Designing a minibinder against a bacterial PIN domain-containing protein

Target sequence: MIYPTLTSIPDNADVLLDANIFIYAFAQKSSECLDLLKRCANEEVVGITTLEVVNEATHRLMLAEALDKGFITKGTADQLKKQRAKIPSLTNYWTSVSTIFQMNLLVLESDKQRLYQAHNIRSQYGLLTNDSLIIAAAMEYGIKLLATNDTDDMGTIPMISIYKPSDI

Starting binder, 79 residues: MEEFSEKEKEIIKELREEPSFSTLRKLGISKEDMEELMSALKNINSEQRSYLVSYIIRRHKNKKSNSKVIFFIILIILI

This is the structural model for those sequences.
Amino acid sequence: MIYPTLTSIPDNADVLLDANIFIYAFAQKSSECLDLLKRCANEEVVGITTLEVVNEATHRLMLAEALDKGFITKGTADQLKKQRAKIPSLTNYWTSVSTIFQMNLLVLESDKQRLYQAHNIRSQYGLLTNDSLIIAAAMEYGIKLLATNDTDDMGTIPMISIYKPSDI
Amino acid sequence: MEEFSEKEKEIIKELREEPSFSTLRKLGISKEDMEELMSALKNINSEQRSYLVSYIIRRHKNKKSNSKVIFFIILIILI
């Protein structure tokens, strides 16, 4: 299946942002992801995400910085745990994460009811935990657009229109 | 009949039928109030939505505080 690119997201749309959008924007791997975040910051679209997504992005940006600095050779948590003494020197990832809070994004609160709904979604669609929470948030607020590069699992969810970066 | 502009009538219709964050932003709702207001709108019927949205628009025309919007939401929930 071919998914529309991020640039085709209409003005004034509500769009839910997956963690890889932030990761590819801040790791300088996708200008399309960065441009979408700029459109959100400029109030051209309503960018929505969750605390859980921000935390996932934090984790992955920490690993990316550790990889860039040569502390690890694969971007795995197991490798970084063996380099505990170097974790306090990782700082660039927090600059990136702090920027998320300055881009006029709506960061949805966590709650227990969303966890229960995510279980139903996992039972119905076979998603993993983080993906089910994203879909649970979308269903709770009727958000129909999802920006993500992870289309294999998310492409099967009815009532969700996926927009994918084309420059990855 | 309320003296709403065509744009305001469209906003009332949109939020009555299907609330969205983008339409709330057109209404001038602040980012910090959007999640609470969306939750409230999703939990009331379309007639109540029309009433609430009409009230919000009138408050903005009279240049009254957005904090009164939250108070009005609380009153509707209590009724």
């Amino acid at each position: 299946m071919i998914y529309p690119t991020l640039t085709s997201i209409p003005d004034n749309a509500d769009v839910l942002l997956d963690a890889n959008i932030f990761i590819y924007a801040f790791a300088q791997k996708s200008s399309e992801c960065l441009d979408l975040l700029k459109r959100c910051a400029n109030e051209e679209v309503v960018g929505i995400t969750t605390l859980e997504v921000v935390n996932e992005a934090t984790h992955r940006l920490m690993l990316a910085e550790a990889l860039d600095k040569g502390f690890i050779t694969k971007g795995t948590a197991d490798q970084l745990k063996k380099q505990r003494a170097k974790i306090p020197s990782l700082t660039n990832y927090w600059t990136s994460v702090s920027t998320i809070f300055q881009m006029n994004l709506l960061v949805l609160e966590s709650d227990k009811q969303r966890l229960y709904q995510a279980h139903n979604i996992r039972s119905q669609y076979g998603l993993l935990t983080n993906d089910s929470l994203i879909i649970a948030a979308a269903m709770e607020y009727g958000i129909k657009l999802l920006a993500t590069n992870d289309t294999d699992d998310m492409g099967t969810i009815p009532m969700i229109s996926i927009y994918k970066p084309s420059d990855i | 009949m309320e003296e709403f502009s065509e744009k305001e009538k469209e906003i009332i219709k949109e939020l009555r039928e299907e609330p969205s964050f983008s339409t709330l932003r057109k209404l001038g709702i602040s980012k910090e109030d959007m999640e609470e207001l969306m939750s409230a709108l999703k939990n009331i019927n379309s007639e109540q939505r029309s009433y609430l949205v009409s009230y919000i628009i009138r408050r903005h025309k009279n240049k009254k505080s957005n904090s009164k919007v939250i108070f009005f939401i609380i009153l509707i929930i209590l009724i």

The site on the target combines hydrophobic side chains (Val46, Ile48, Leu106, Leu108, Tyr141, Ile143) with polar and charged ones (Asn12, Asp14, Glu43, Asn104, Asp111, Glu140, Lys144). The binder meets it mainly with its second and third helices. All structures and outcomes here are computed predictions about the interface, not measurements. Each mutant is built from the current lead, initially the starting binder, and compared with it.

Q: How would you characterise the predicted binding of R25I?

A: Impaired. The binder's Arg25 lies against target Val46 and hydrogen-bonds to the backbone of Glu43. Isoleucine keeps the Val46 contact but has no side-chain donor, so the lost hydrogen bond is a likely cause. The current lead stands.

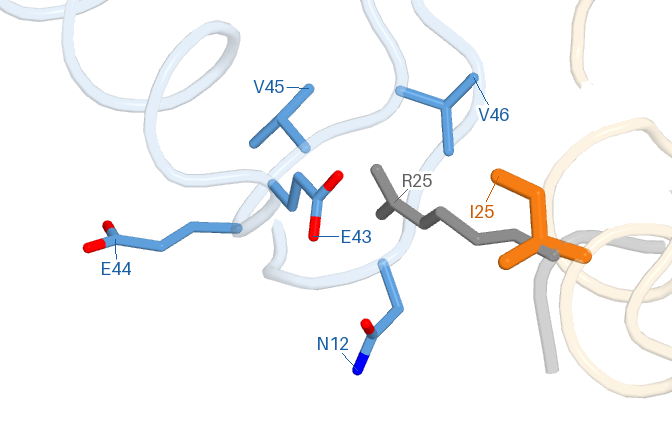
R25I near target Asn12, Glu43 and Val46, with the old side chain gray, the new one orange and the target's residues blue. Throughout, dashed lines are the polar contacts of just the one model drawn; a bond that most other predictions lack is treated as absent in the text.

Q: Does E18Y/F21M improve predicted binding?

A: No, it makes it far worse, and the mutant is dropped. In the current lead, Glu18 forms a salt bridge with target Lys144, while Phe21 nestles among target Asp14, Ile48, Leu106, Tyr141 and Ile143. The mutant gives up both the charge and that ring. It cannot be placed reliably on the target, so its new contacts are unknown.

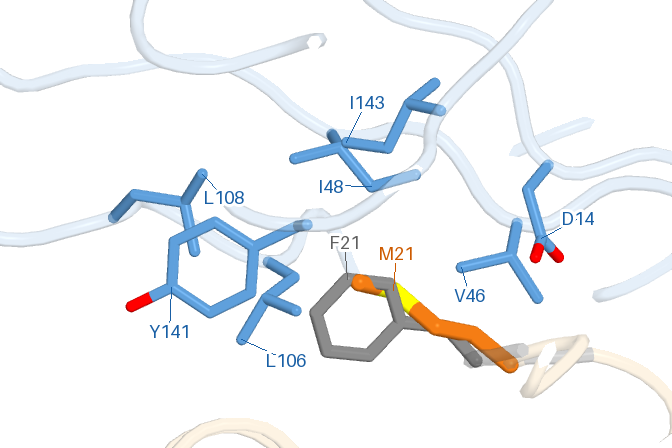
F21M among target Ile48, Leu106, Tyr141 and Ile143.

Q: True or false: with S39K, the binder is predicted to bind less well than the current lead.

A: False; it is predicted to bind better. Binder Ser39 only grazes target Tyr141. Lysine is long enough to lie along that ring and form a salt bridge with target Asp111, which probably explains the gain. This mutant becomes the current lead.

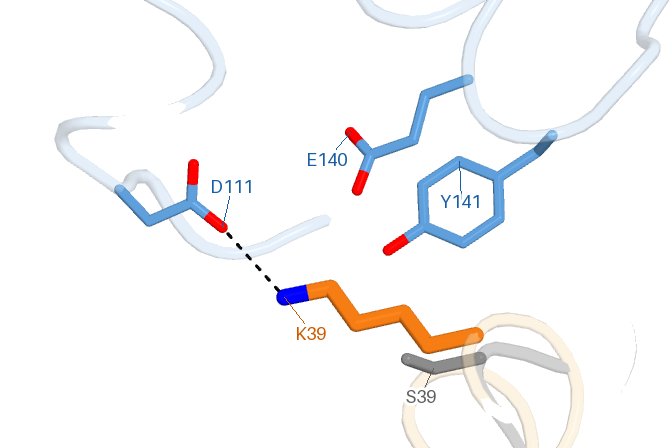
S39K with target Asp111, Glu140 and Tyr141.

Q: How is predicted binding affected by S20R/F21R/E35R?

A: Very negatively, with no trustworthy model of the complex. Binder Ser20 has little contact to lose, but Glu35 hydrogen-bonds to target Tyr141 and the Glu109 backbone, and Phe21 has largely hydrophobic neighbours. A charge at 21 plausibly fits badly, though the replacements cannot be judged separately. None is kept.

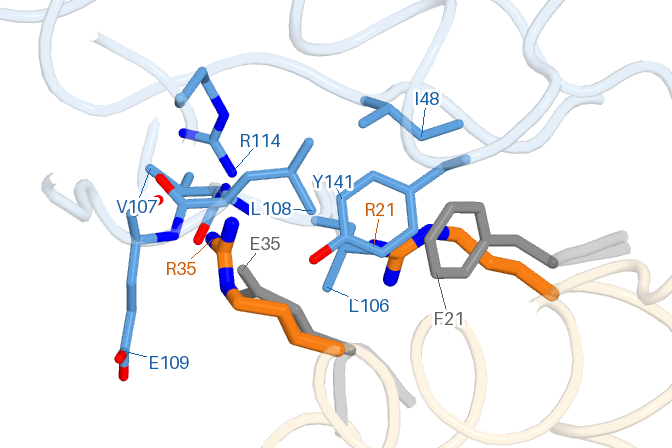
F21R and E35R, laid onto the earlier design's pose, near target Ile48, Leu106, Leu108, Glu109 and Tyr141.

Q: What is the predicted binding outcome of F21I/R25L?

A: Greatly impaired. Binder Ile21 still touches target Ile48, Leu106 and Ile143, but no longer rests against Asp14 or Tyr141. Leu25 keeps target Val46 and loses the hydrogen bond to Glu43. Contacts gained elsewhere evidently do not compensate, and the current lead stays.

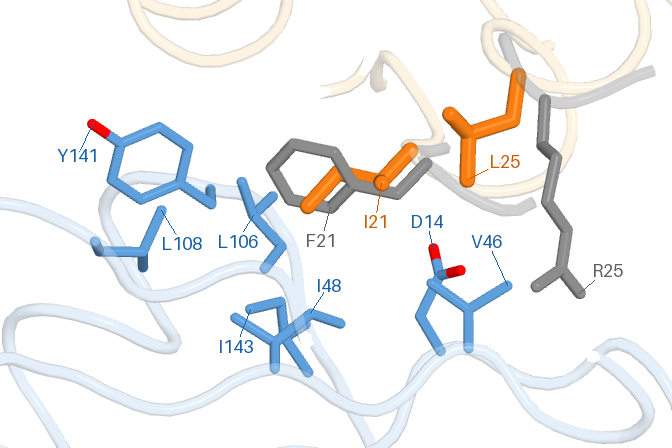
F21I and R25L with target Asp14, Val46, Ile48, Leu106 and Tyr141.

Q: Is R16A/M34Q/E35I expected to improve binding?

A: Yes. Binder position 16 has no lasting target contact, and 34 only brushes target Leu106, before and after. Ile35 gives up glutamate's hydrogen bonds but sets a hydrocarbon side chain against target Leu108 and Tyr141. That looks a natural match, although this mutant alone cannot assign the credit. All three replacements enter the current lead.

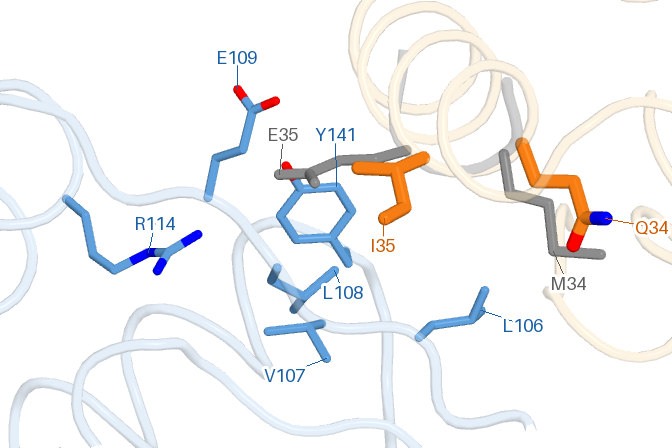
E35I and M34Q near target Leu106, Leu108, Glu109 and Tyr141.

Q: True or false: F21L/R25Q leaves the binder with weaker predicted binding than the current lead.

A: True, by a wide margin, and no dependable pose emerges. The binder loses the ring that fills the hollow by target Ile48 and Tyr141, along with the arginine that reaches the Glu43 backbone. Either loss could matter, and the pair is discarded.

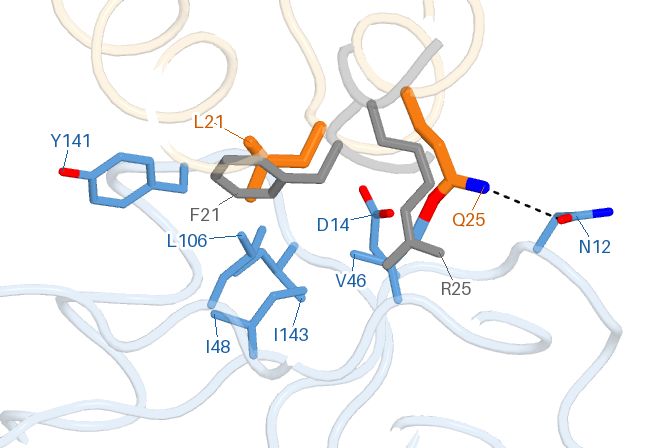
F21L and R25Q with target Asn12, Asp14, Val46, Ile48 and Tyr141.

Q: How does F21L alone affect predicted binding?

A: Very negatively. Binder Leu21 retains target Ile48 and Ile143 but loses Asp14, Leu106 and Tyr141. The salt bridge from binder Lys39 to target Asp111 also disappears. Being hydrophobic is apparently not enough here: the site seems to need the broad, flat ring. Phe21 stays.

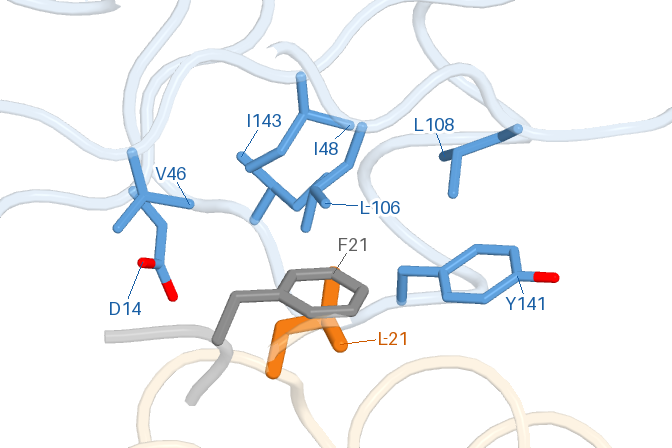
F21L among target Asp14, Ile48, Leu106, Tyr141 and Ile143.

Q: How would you describe predicted binding with F21T/K39R?

A: Severely impaired, with the binder's placement left uncertain. Threonine is much smaller than Phe21. Arginine preserves the charge of binder Lys39, which in the current lead pairs with target Asp111 and Glu140. Losing the ring could suffice to explain the result, so we learn little about Arg39. Neither replacement is kept.

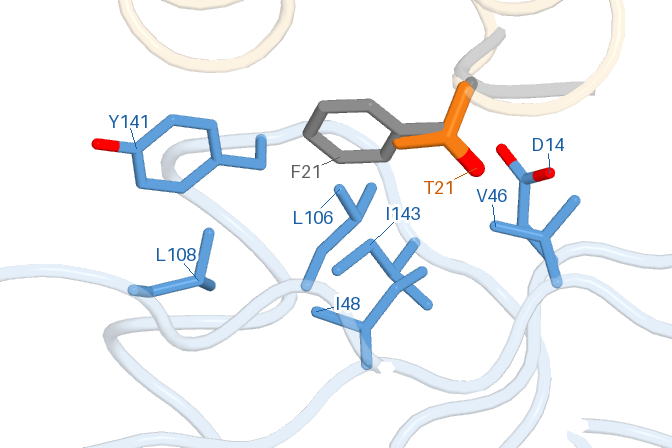
F21T, laid onto the earlier design's pose, among target Ile48, Leu106, Tyr141 and Ile143.

Q: Does S20G/K31R improve modelled binding?

A: No, it makes it worse. Binder Arg31 reproduces lysine's contacts with target Asn104 and Leu106, and Gly20 skims target Asp14 as serine does. Elsewhere, binder Arg25 loses its hydrogen bond to the target's Glu43 backbone. That may contribute, but the local contacts offer no explanation. The current lead is unchanged.

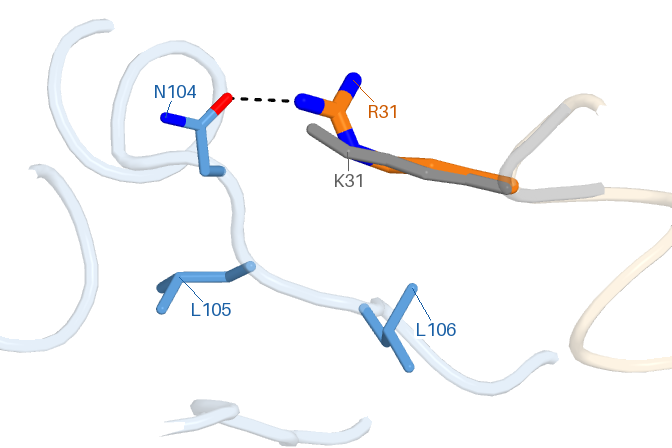
K31R beside target Asn104, Leu105 and Leu106.

Q: True or false: with I35E, the binder is expected to bind less well than the current lead.

A: True. Restored to the binder, Glu35 touches target Leu106 and Leu108 but loses isoleucine's contact with Tyr141. A carboxylate probably suits this hydrophobic patch less well. The reversal suggests that Ile35 contributed to the earlier gain, and isoleucine stays.

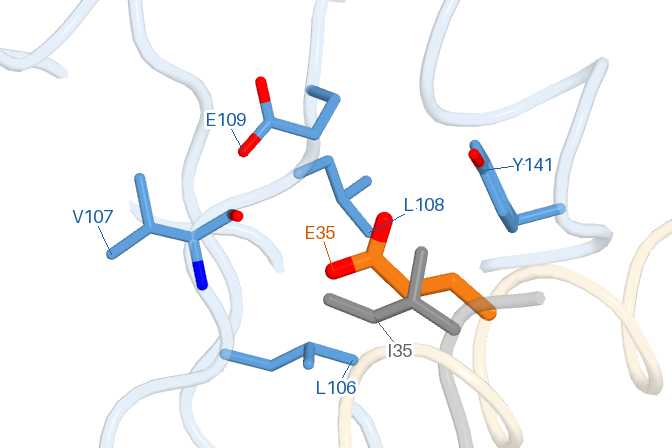
I35E with target Leu106, Leu108, Glu109 and Tyr141.

Q: What does S22A/R25E do to predicted binding?

A: It weakens it. Binder Ala22 still touches target Asn12 and keeps a backbone hydrogen bond to Asp14, but loses serine's bond to Asn12. Glu25 gives up arginine's hold on target Glu43 and Val46 and brings a negative charge near Glu43. Repulsion is a plausible contributor, and the mutant is set aside.

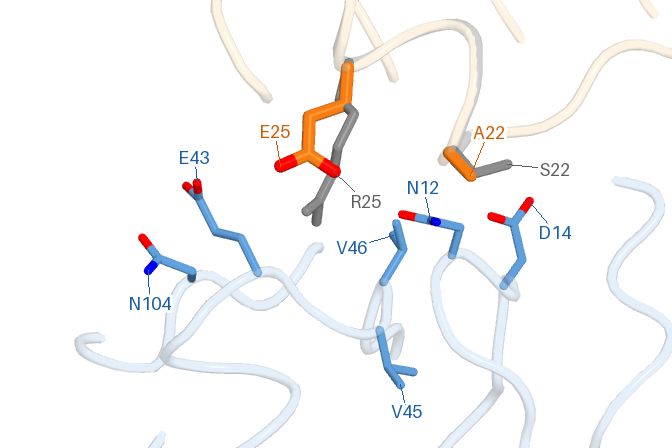
S22A and R25E near target Asn12, Asp14, Glu43 and Val46.

Q: How would you characterise modelled binding with S20P?

A: Impaired. Either residue at this binder loop position makes only glancing contact with target Asp14, though binder Lys42 loses touch with target Tyr141. Proline might constrain the backbone just before Phe21, but the contacts do not settle the cause. Ser20 stays.

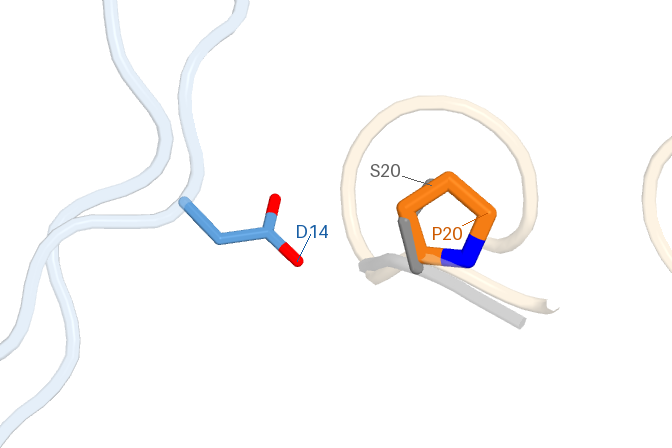
S20P beside target Asp14.

Q: Is K31V predicted to improve binding?

A: No, predicted binding gets worse. Binder Lys31 lies against target Leu106 and reaches Asn104 with a hydrogen bond. The short, nonpolar valine keeps only Leu106. Losing Asn104 may be part of the cost, and lysine is retained.

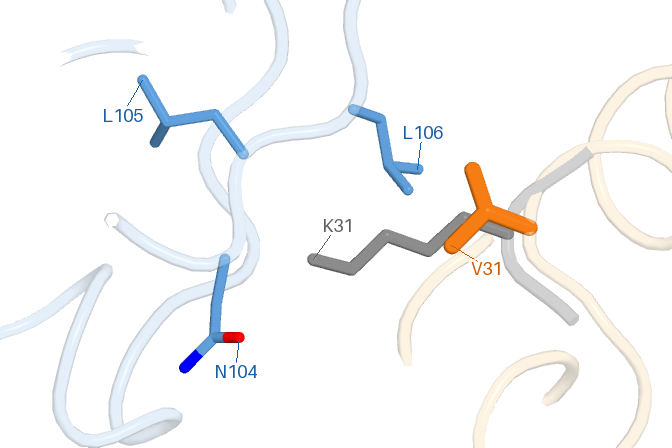
K31V beside target Asn104, Leu105 and Leu106.

Q: True or false: S22G/K31P/Y51T lowers predicted binding relative to the current lead.

A: False; it is predicted to bind about as well. Binder Pro31 loses target Asn104 and scarcely reaches Leu106, while position 51 has no regular target contact. Gly22 loses Asn12 but keeps the backbone bond to Asp14, and binder Phe21 gains target Val46. Gains may offset losses, and the Asn104 bond is apparently not indispensable. The current lead remains.

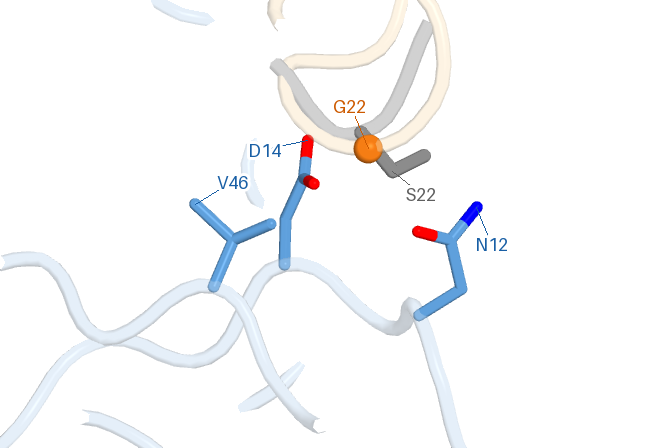
S22G near target Asn12, Asp14 and Val46.

Q: How is expected binding affected by K31S/I35L?

A: Very negatively. Binder Ser31 loses target Asn104 and nearly all contact with Leu106, while Leu35 touches target Leu108 and Tyr141 just as isoleucine does. The binder's Lys39 also loses its salt bridge to target Asp111. Since Pro31 sheds similar contacts in a neutral mutant, position 31's losses alone do not readily explain so large a drop. Both replacements are discarded.

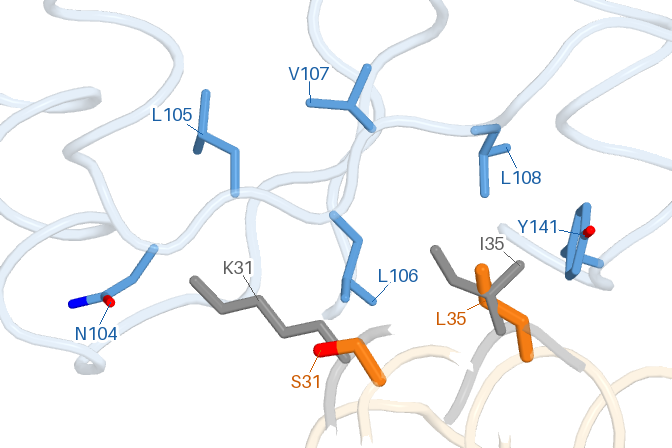
I35L and K31S near target Asn104, Leu106, Leu108 and Tyr141.

Q: What binding outcome is predicted for S22G/K42V?

A: Improved binding. Binder Gly22 makes backbone hydrogen bonds to target Asn12 and Asp14, and Val42 keeps target Tyr141 while giving up Gly142. Binder Phe21 gains target Val46, and Lys39 settles against Glu140. Removing the serine side chain may permit a closer fit, but neither replacement is tested alone. This mutant becomes the current lead.

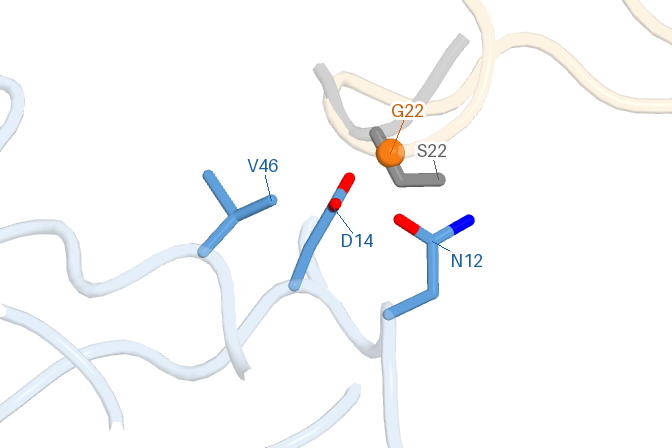
S22G with target Asn12, Asp14 and Val46.

Q: Does G22L improve predicted binding?

A: No, it makes it far worse. Binder Leu22 presses against target Asn12 and Val46 but loses the backbone bond to Asn12. Its neighbours suffer too: Phe21 loses target Val46, and Arg25 loses hydrogen bonds to Asn12 and the Glu43 backbone. The bulky side chain seems to crowd out more useful interactions, so Gly22 stays.

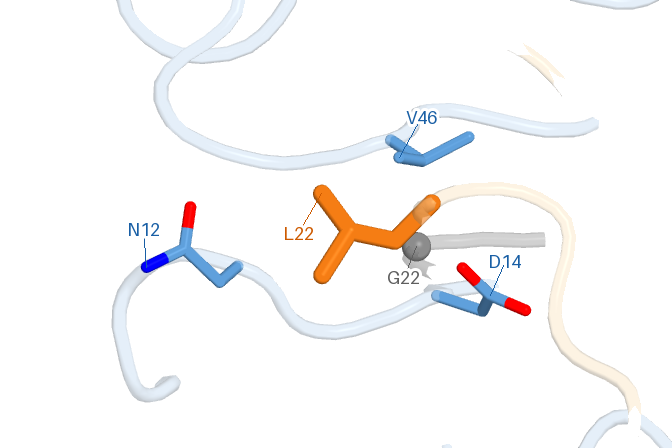
G22L with target Asn12, Asp14 and Val46.

The best design overall carries R16A/S22G/M34Q/E35I/S39K/K42V. It has a confidently modelled interface and is predicted to bind far better than the starting binder.

Final sequence: MEEFSEKEKEIIKELAEEPSFGTLRKLGISKEDQIELMKALVNINSEQRSYLVSYIIRRHKNKKSNSKVIFFIILIILI

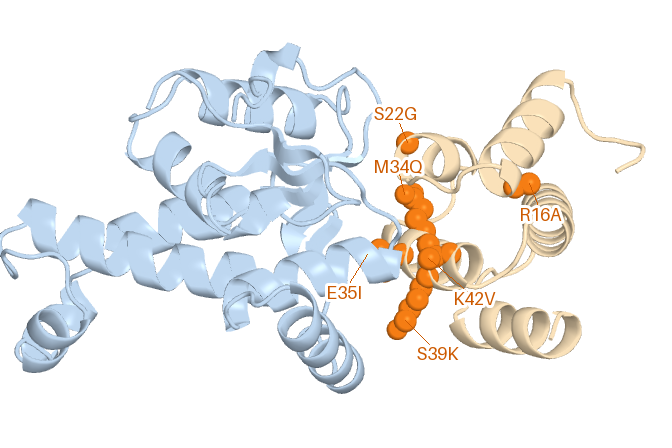
The whole final complex, with the target pale blue, the binder pale orange and the side chains that differ from the start shown as orange spheres.

What does this target want from a binder? Above all, the predictions favor phenylalanine at binder position 21, seated among target Val46, Ile48, Leu106, Tyr141 and Ile143. Beside it they favor a tiny residue at 22, whose backbone bonds to target Asn12 and Asp14, and arginine at 25, reaching Asn12 and the Glu43 backbone.

Along the third helix, the predictions favor isoleucine at 35 against target Leu108 and Tyr141, and lysine at 39 to pair with Asp111 and Glu140. Lysine at 31 is preferred to valine, linking target Asn104 and Leu106. Binder Met38 and Val42 also rest on target Tyr141, and Glu18 pairs with Lys144, though none of these is tested alone.

The predictions weigh against giving up the ring at 21, adding bulk at 22, placing a hydrophobic or acidic residue at 25, returning glutamate to 35, or putting proline at 20.